User: How does a small protein hold on to a site where exposed hydrophobic side chains lie among arginines, so that it must cover greasy patches while accommodating positive charge? The target is an FHA domain-containing protein from Chloroflexota, and the binder is a 69-residue minibinder.

Target sequence: MAKALVLRAITGTHAGKRHTLTGRVSTVGSAASNDVVLHDRLVNPRHIEIRQVLERWFVVPMGQGSQGLALNGLPINGQSRLNPGDTLTLGSITYGIDFEEVQEQALGAPAANGVSVPRLGEYFIRRGILSREQVLAVAERQSRLQRDGSRLQFGQVAYEMGVITRSQLDMALSDQRSDFNDRFY

Starting binder: SLDYLSLEEALDVYKEFKDFVEDEEIDSMNEINEKFLEFLKGYKNKRIAKTMKRKSENPDFFIFLEDLQ

Expert: The binder spans two surfaces, the target's strands around V53 and F58 and its helices around R119, F180 and F184. The structures are computed, so every binding effect is a prediction rather than a measurement. Each step mutates the best binder so far, the parent sequence, and is compared with it.

User: Gain, loss or no change from N30->D with I63->L?

Expert: No real change is predicted. In helix 2, D30 keeps the backbone hydrogen bond to target Q79. In helix 4, L63 rests against target R24 and V25, which isoleucine only grazes, but binder K55 loses contact with target F180. Neither mutation is carried forward.

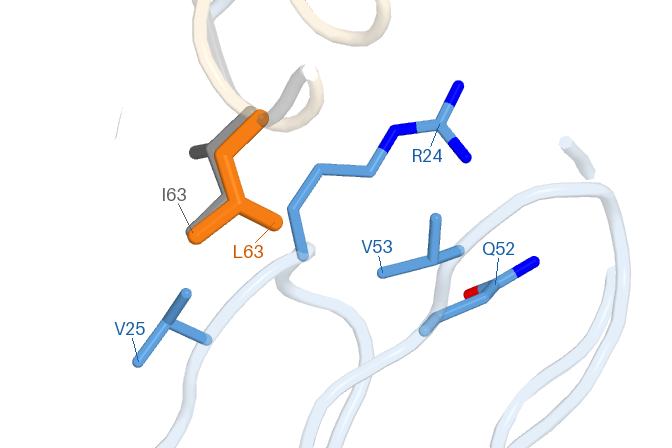
I63->L beside target R24 and V25, with the old side chain gray, the new one orange and target residues blue. Only one of the repeated predictions is pictured each time, with dashes for its possible hydrogen bonds; the text follows the consensus of the predictions, so the two can differ.

User: Does combining S28->P, M29->I and E66->F help or hurt?

Expert: It hurts predicted binding, so the parent stays. In the parent, M29 lies against target V53, F58 and Q79, and E66 forms a salt bridge with target R24. Phenylalanine cannot make that bridge, but the variant has no reliable placement, so its contacts cannot show which mutation is responsible.

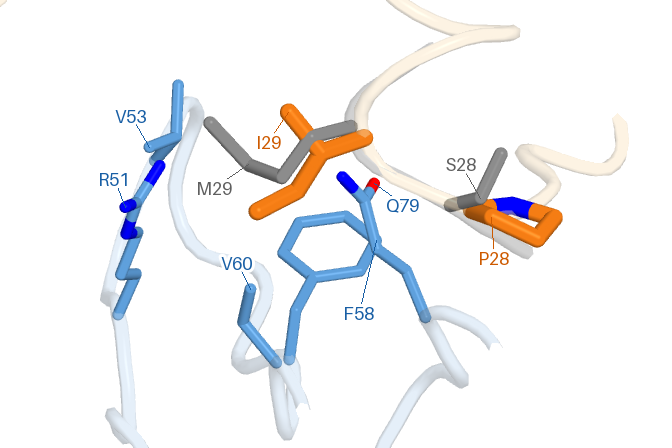
M29->I and S28->P, laid onto the parent's pose, near target V53, F58 and Q79.

User: Does the S28->R variant lose affinity for the target?

Expert: No, predicted affinity is preserved. Serine in this loop only skims target F58 and Q79, and arginine does little more, also brushing G78. The longer side chain finds no firm partner, and the parent is unchanged.

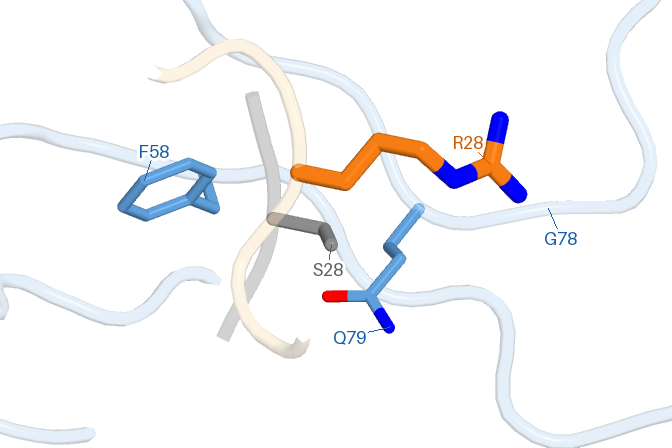
S28->R near target F58, G78 and Q79.

User: Tell me plainly whether E8->Y with I32->Y helps or harms binding.

Expert: It harms modelled binding, and both are dropped. The parent's E8 pairs with target R177, while I32 nestles against target V53, L54 and F58. Losing the charge or crowding that patch could each be costly, but the variant's pose is too uncertain to tell.

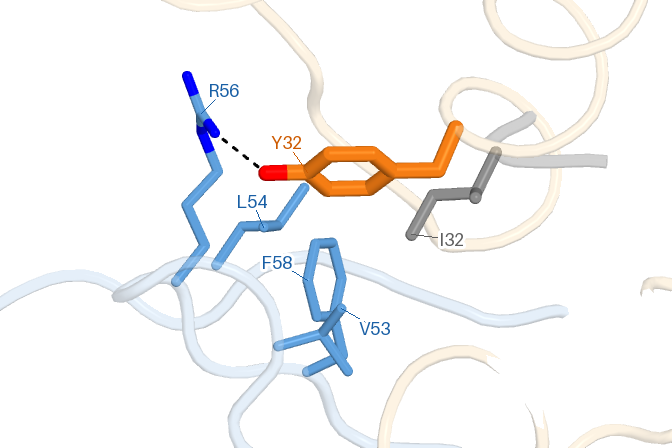
I32->Y beside target V53, L54 and F58.

User: Does Y4->H with E24->D make this binder stickier?

Expert: No, it is expected to be about equally sticky. Both loop positions are marginal in the parent. H4 gives up tyrosine's faint contact with target N181, while D24 gains a hydrogen bond from its backbone to target R56. The parent stands.

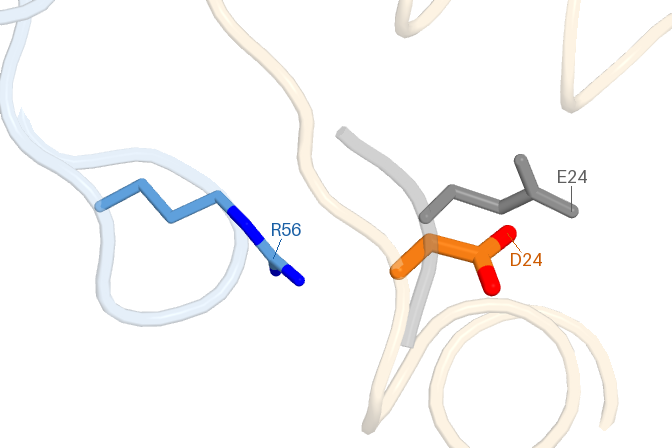
E24->D next to target R56.

User: Would you keep the M29->Y variant or drop it?

Expert: Keep it; predicted binding improves greatly. Like methionine, this helix 2 tyrosine covers target V53 and F58 and bonds through its backbone to Q79, but it also reaches target R51. Binder N30 gains side-chain contacts with Q79 too. A broad, rigid ring plausibly suits a hydrophobic patch edged by arginine. This becomes the parent sequence.

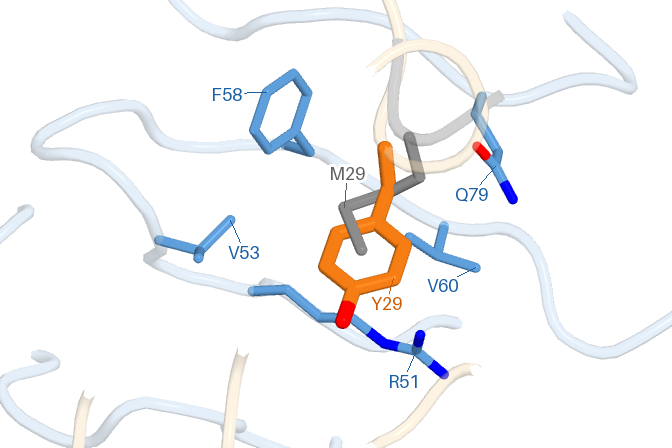
M29->Y among target R51, V53, F58 and Q79.

User: Gain, loss or no change from D27->K?

Expert: No change to speak of in the prediction. This loop residue bonds to target R81 backbone to backbone, which probably explains why reversing its charge is tolerated. Binder D67 loses its salt bridge to target R24 without evident cost. D27 stays.

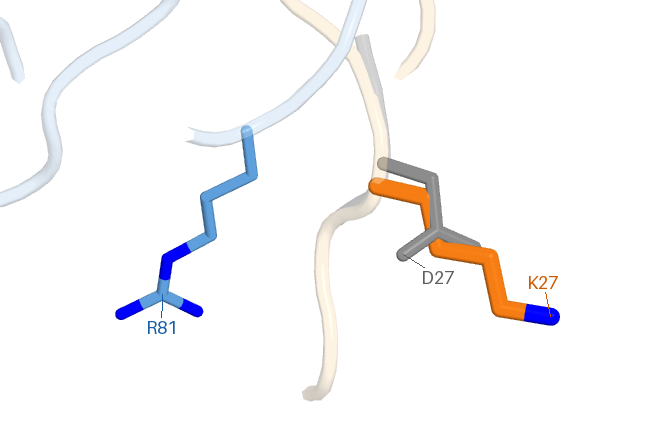
D27->K beside target R81.

User: Does K55->L with E66->D help or hurt?

Expert: It helps predicted binding, and both enter the parent sequence. In helix 3, K55 contacts target F180 and F184 and bonds to the F184 backbone; leucine instead lies against F184 and Y185, a reasonable match for aromatic rings. In helix 4, the shorter D66 keeps glutamate's bonds to target R24 and the L54 backbone.

Binder Y4 also engages target N181 and Y185, although binder N58 and D60 lose their bonds to target R183. Neither mutation can take the credit alone.

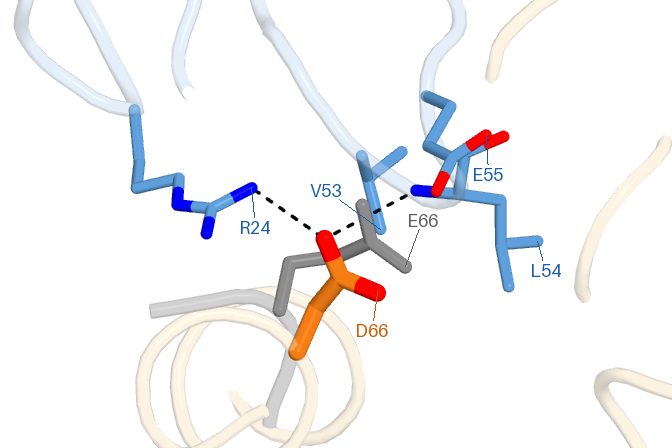
E66->D near target R24, V53 and L54.

User: Does the variant with L5->T, K18->V and L68->A lose affinity?

Expert: No, it gains computed affinity and becomes the parent. T5 keeps the backbone bond to target Y185, and V18 touches target L54 as lysine does. A68 largely gives up leucine's contacts with target R119 and Q176, while binder F64 picks up Q176. Removing a lysine may suit this arginine-rich site, but the contacts do not clearly explain the gain.

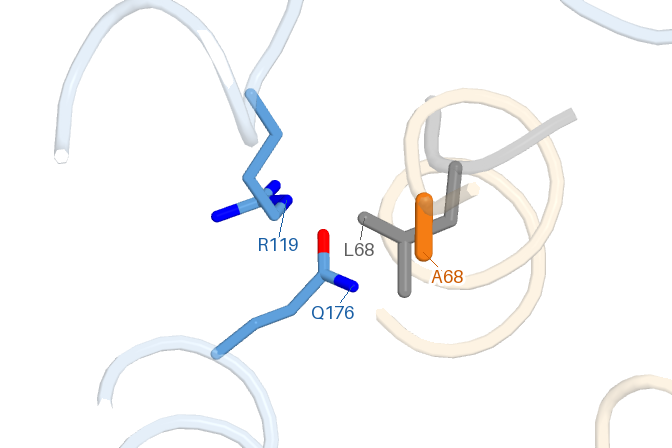
L68->A near target R119 and Q176.

User: Tell me plainly whether N30->H with P59->E helps or harms binding.

Expert: Neither, really, as modelled. H30 keeps the backbone bond to target Q79 but loses asparagine's side-chain contacts. E59 forms a salt bridge with target R51 from a loop where proline has no lasting contact. The effects may cancel or both be small, and neither mutation is retained.

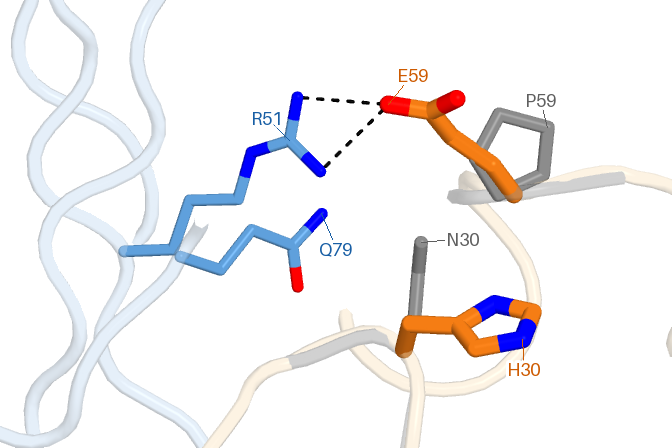
N30->H and P59->E with target Q79 and R51.

User: Does F61->I make this binder stickier to the target?

Expert: No, about equally sticky in the prediction. Phenylalanine in helix 4 touches target F184, and isoleucine touches both F180 and F184. A hydrophobic side chain seems sufficient here, with or without a ring. F61 remains.

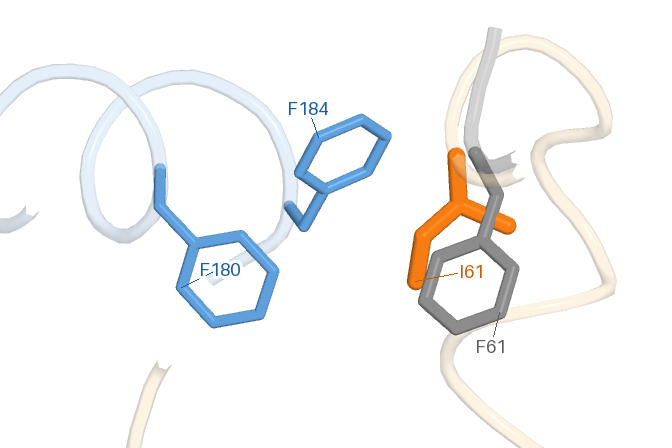
F61->I beside target F180 and F184.

User: Would you keep the variant with N30->D and D66->E, or drop it?

Expert: Drop it; predicted binding suffers. D30 preserves asparagine's contacts with target Q79. E66 keeps the salt bridge to target R24 but loses its backbone bond to that residue, and binder D67 loses its bond to the backbone of target R119. The longer acid may shift the end of helix 4, though a cost from D30 cannot be excluded.

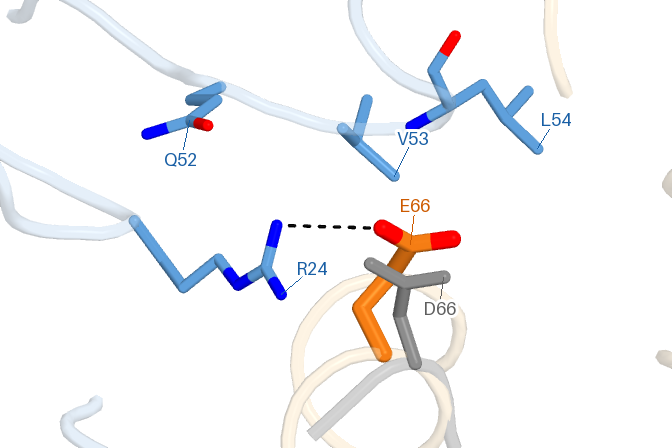
D66->E near target R24, V53 and L54.

User: Gain, loss or no change from D3->K, I63->D and D66->E together?

Expert: Loss, and the predicted drop is large, so the parent stays. Binder position 3 only grazes target Y185 either way. D63 gives up isoleucine's contact with target V25 and forms a salt bridge with R24, while E66 loses the bonds to target R24 and L54, keeping only contact with V53. The new acid may draw R24 away from position 66, so an added salt bridge can come at the expense of an existing network.

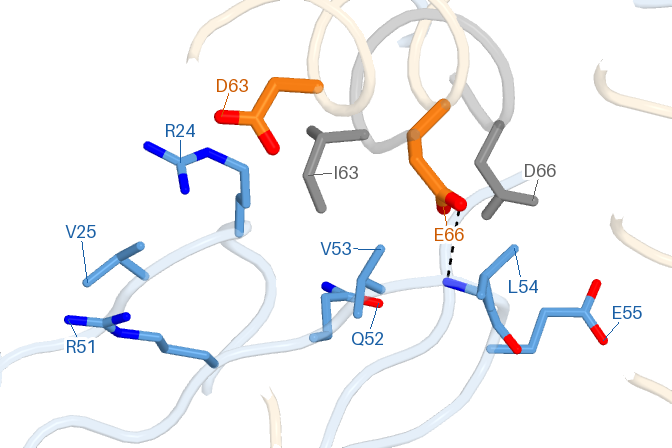
D66->E and I63->D around target R24, V25, V53 and L54.

User: Does L55->M with P59->D help or hurt?

Expert: Neither, by the prediction. M55 keeps leucine's contacts with target F184 and Y185 and adds F180. D59, unlike proline, pairs with target R51. That bridge again brings no net benefit, perhaps because water competes for the charges or the loop loses proline's stiffness. The parent is kept.

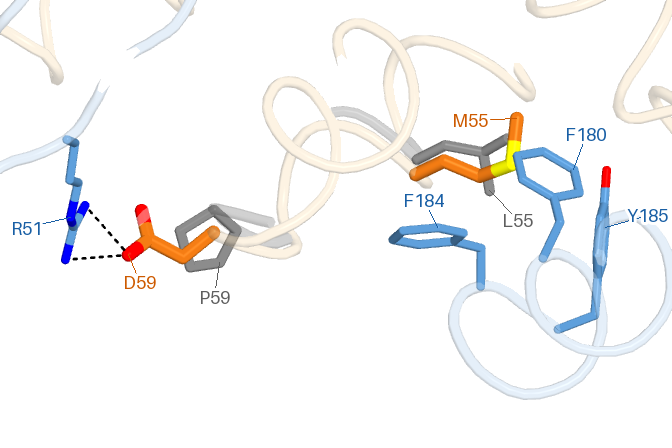
L55->M and P59->D with target R51, F180, F184 and Y185.

User: Does the I32->R variant lose affinity for the target?

Expert: Yes, a great deal of predicted affinity is lost. Isoleucine in helix 2 sits against target L54 and F58, whereas arginine touches V53 instead. Nearby, binder V21, I26 and Y29 lose their packing against target L54, R56 and R51, respectively. A long cation probably fits poorly in a hydrophobic patch flanked by arginines. I32 stays.

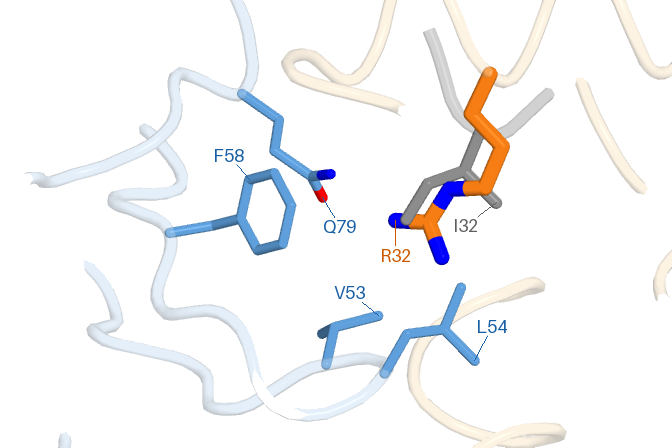
I32->R among target V53, L54, F58 and Q79.

User: Tell me plainly whether combining S28->L, I63->F and D66->I helps or harms binding.

Expert: It harms computed binding severely, and the variant is discarded. L28 touches target Q79 as serine does, and F63 stays on target R24 while trading V25 for V53. I66 holds none of aspartate's contacts with target R24, V53 and L54. That loss is a likely cause, though the bulkier F63 may contribute. New links from binder K15 and D19 to target R151 do not compensate.

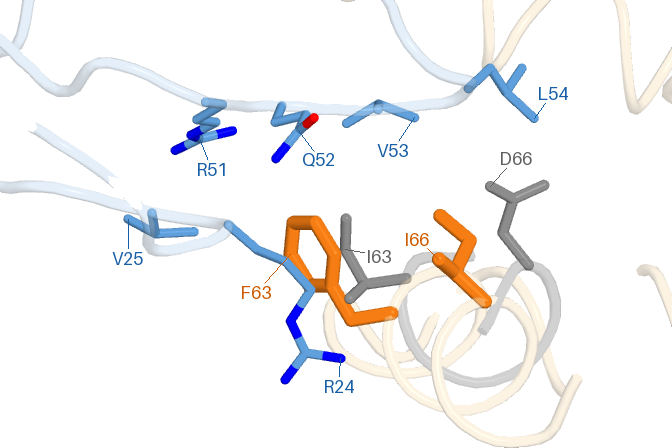
I63->F and D66->I near target R24, V25, V53 and L54.

User: Does V21->E make this binder stickier?

Expert: No, it is predicted to be about as sticky. In helix 1, glutamate keeps valine's contact with target L54 and backbone bond to target R56, and adds a salt bridge to R56. Binder V18 meanwhile loses touch with L54, possibly offsetting the bridge. V21 is retained.

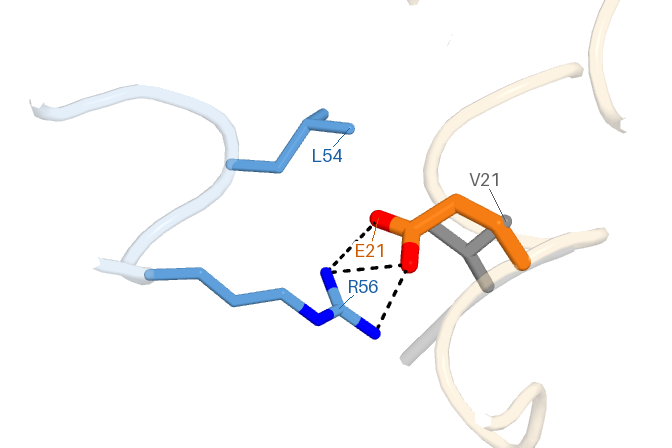
V21->E beside target L54 and R56.

User: Which design comes out best overall?

Expert: The one carrying L5->T, K18->V, M29->Y, K55->L, E66->D and L68->A. It is predicted to bind far better than the starting binder, and its interface is modelled with confidence.

Final binder: SLDYTSLEEALDVYKEFVDFVEDEEIDSYNEINEKFLEFLKGYKNKRIAKTMKRLSENPDFFIFLDDAQ

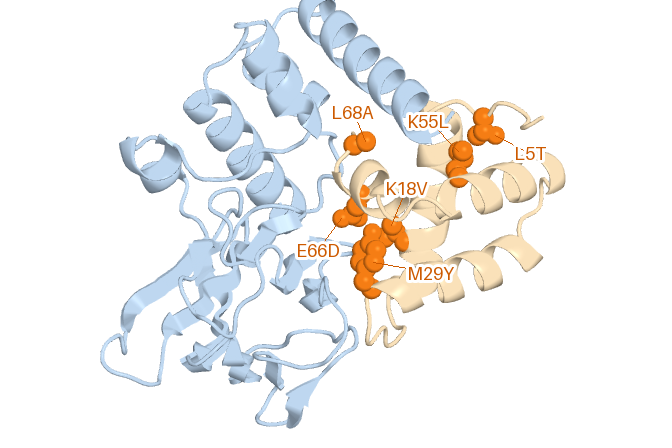
The final complex, with the target pale blue, the binder pale orange and side chains that differ from the start as orange spheres.

User: What does this target want from a binder?

Expert: On the target's strands, the predictions favor tyrosine at binder position 29, spanning target R51, V53 and F58; this is the only gain traced to a single mutation. Beside it, they favor a compact hydrophobic residue such as I32 against target L54 and F58. At binder position 66 they favor an acid, apparently aspartate over glutamate, bonded to target R24 and the L54 backbone, with an aliphatic neighbor at 63. Those two positions change only alongside others, so these preferences are inferred.

On the target's helices, the favored design covers F180, F184 and Y185 with hydrophobic binder residues Y4, L7, L55, F61 and F64, and positions 55 and 61 appear to accept other nonpolar side chains. Binder E8 pairs with target R177, and binder D67 with target R24 and R119.

The predictions argue against arginine at 32 and, less directly, against removing the acid at 66 or placing a competing acid at 63. Extra salt bridges from positions 21 and 59 bring no computed advantage. What they favor is close coverage of the hydrophobic patches, with the polar network around target R24 left intact.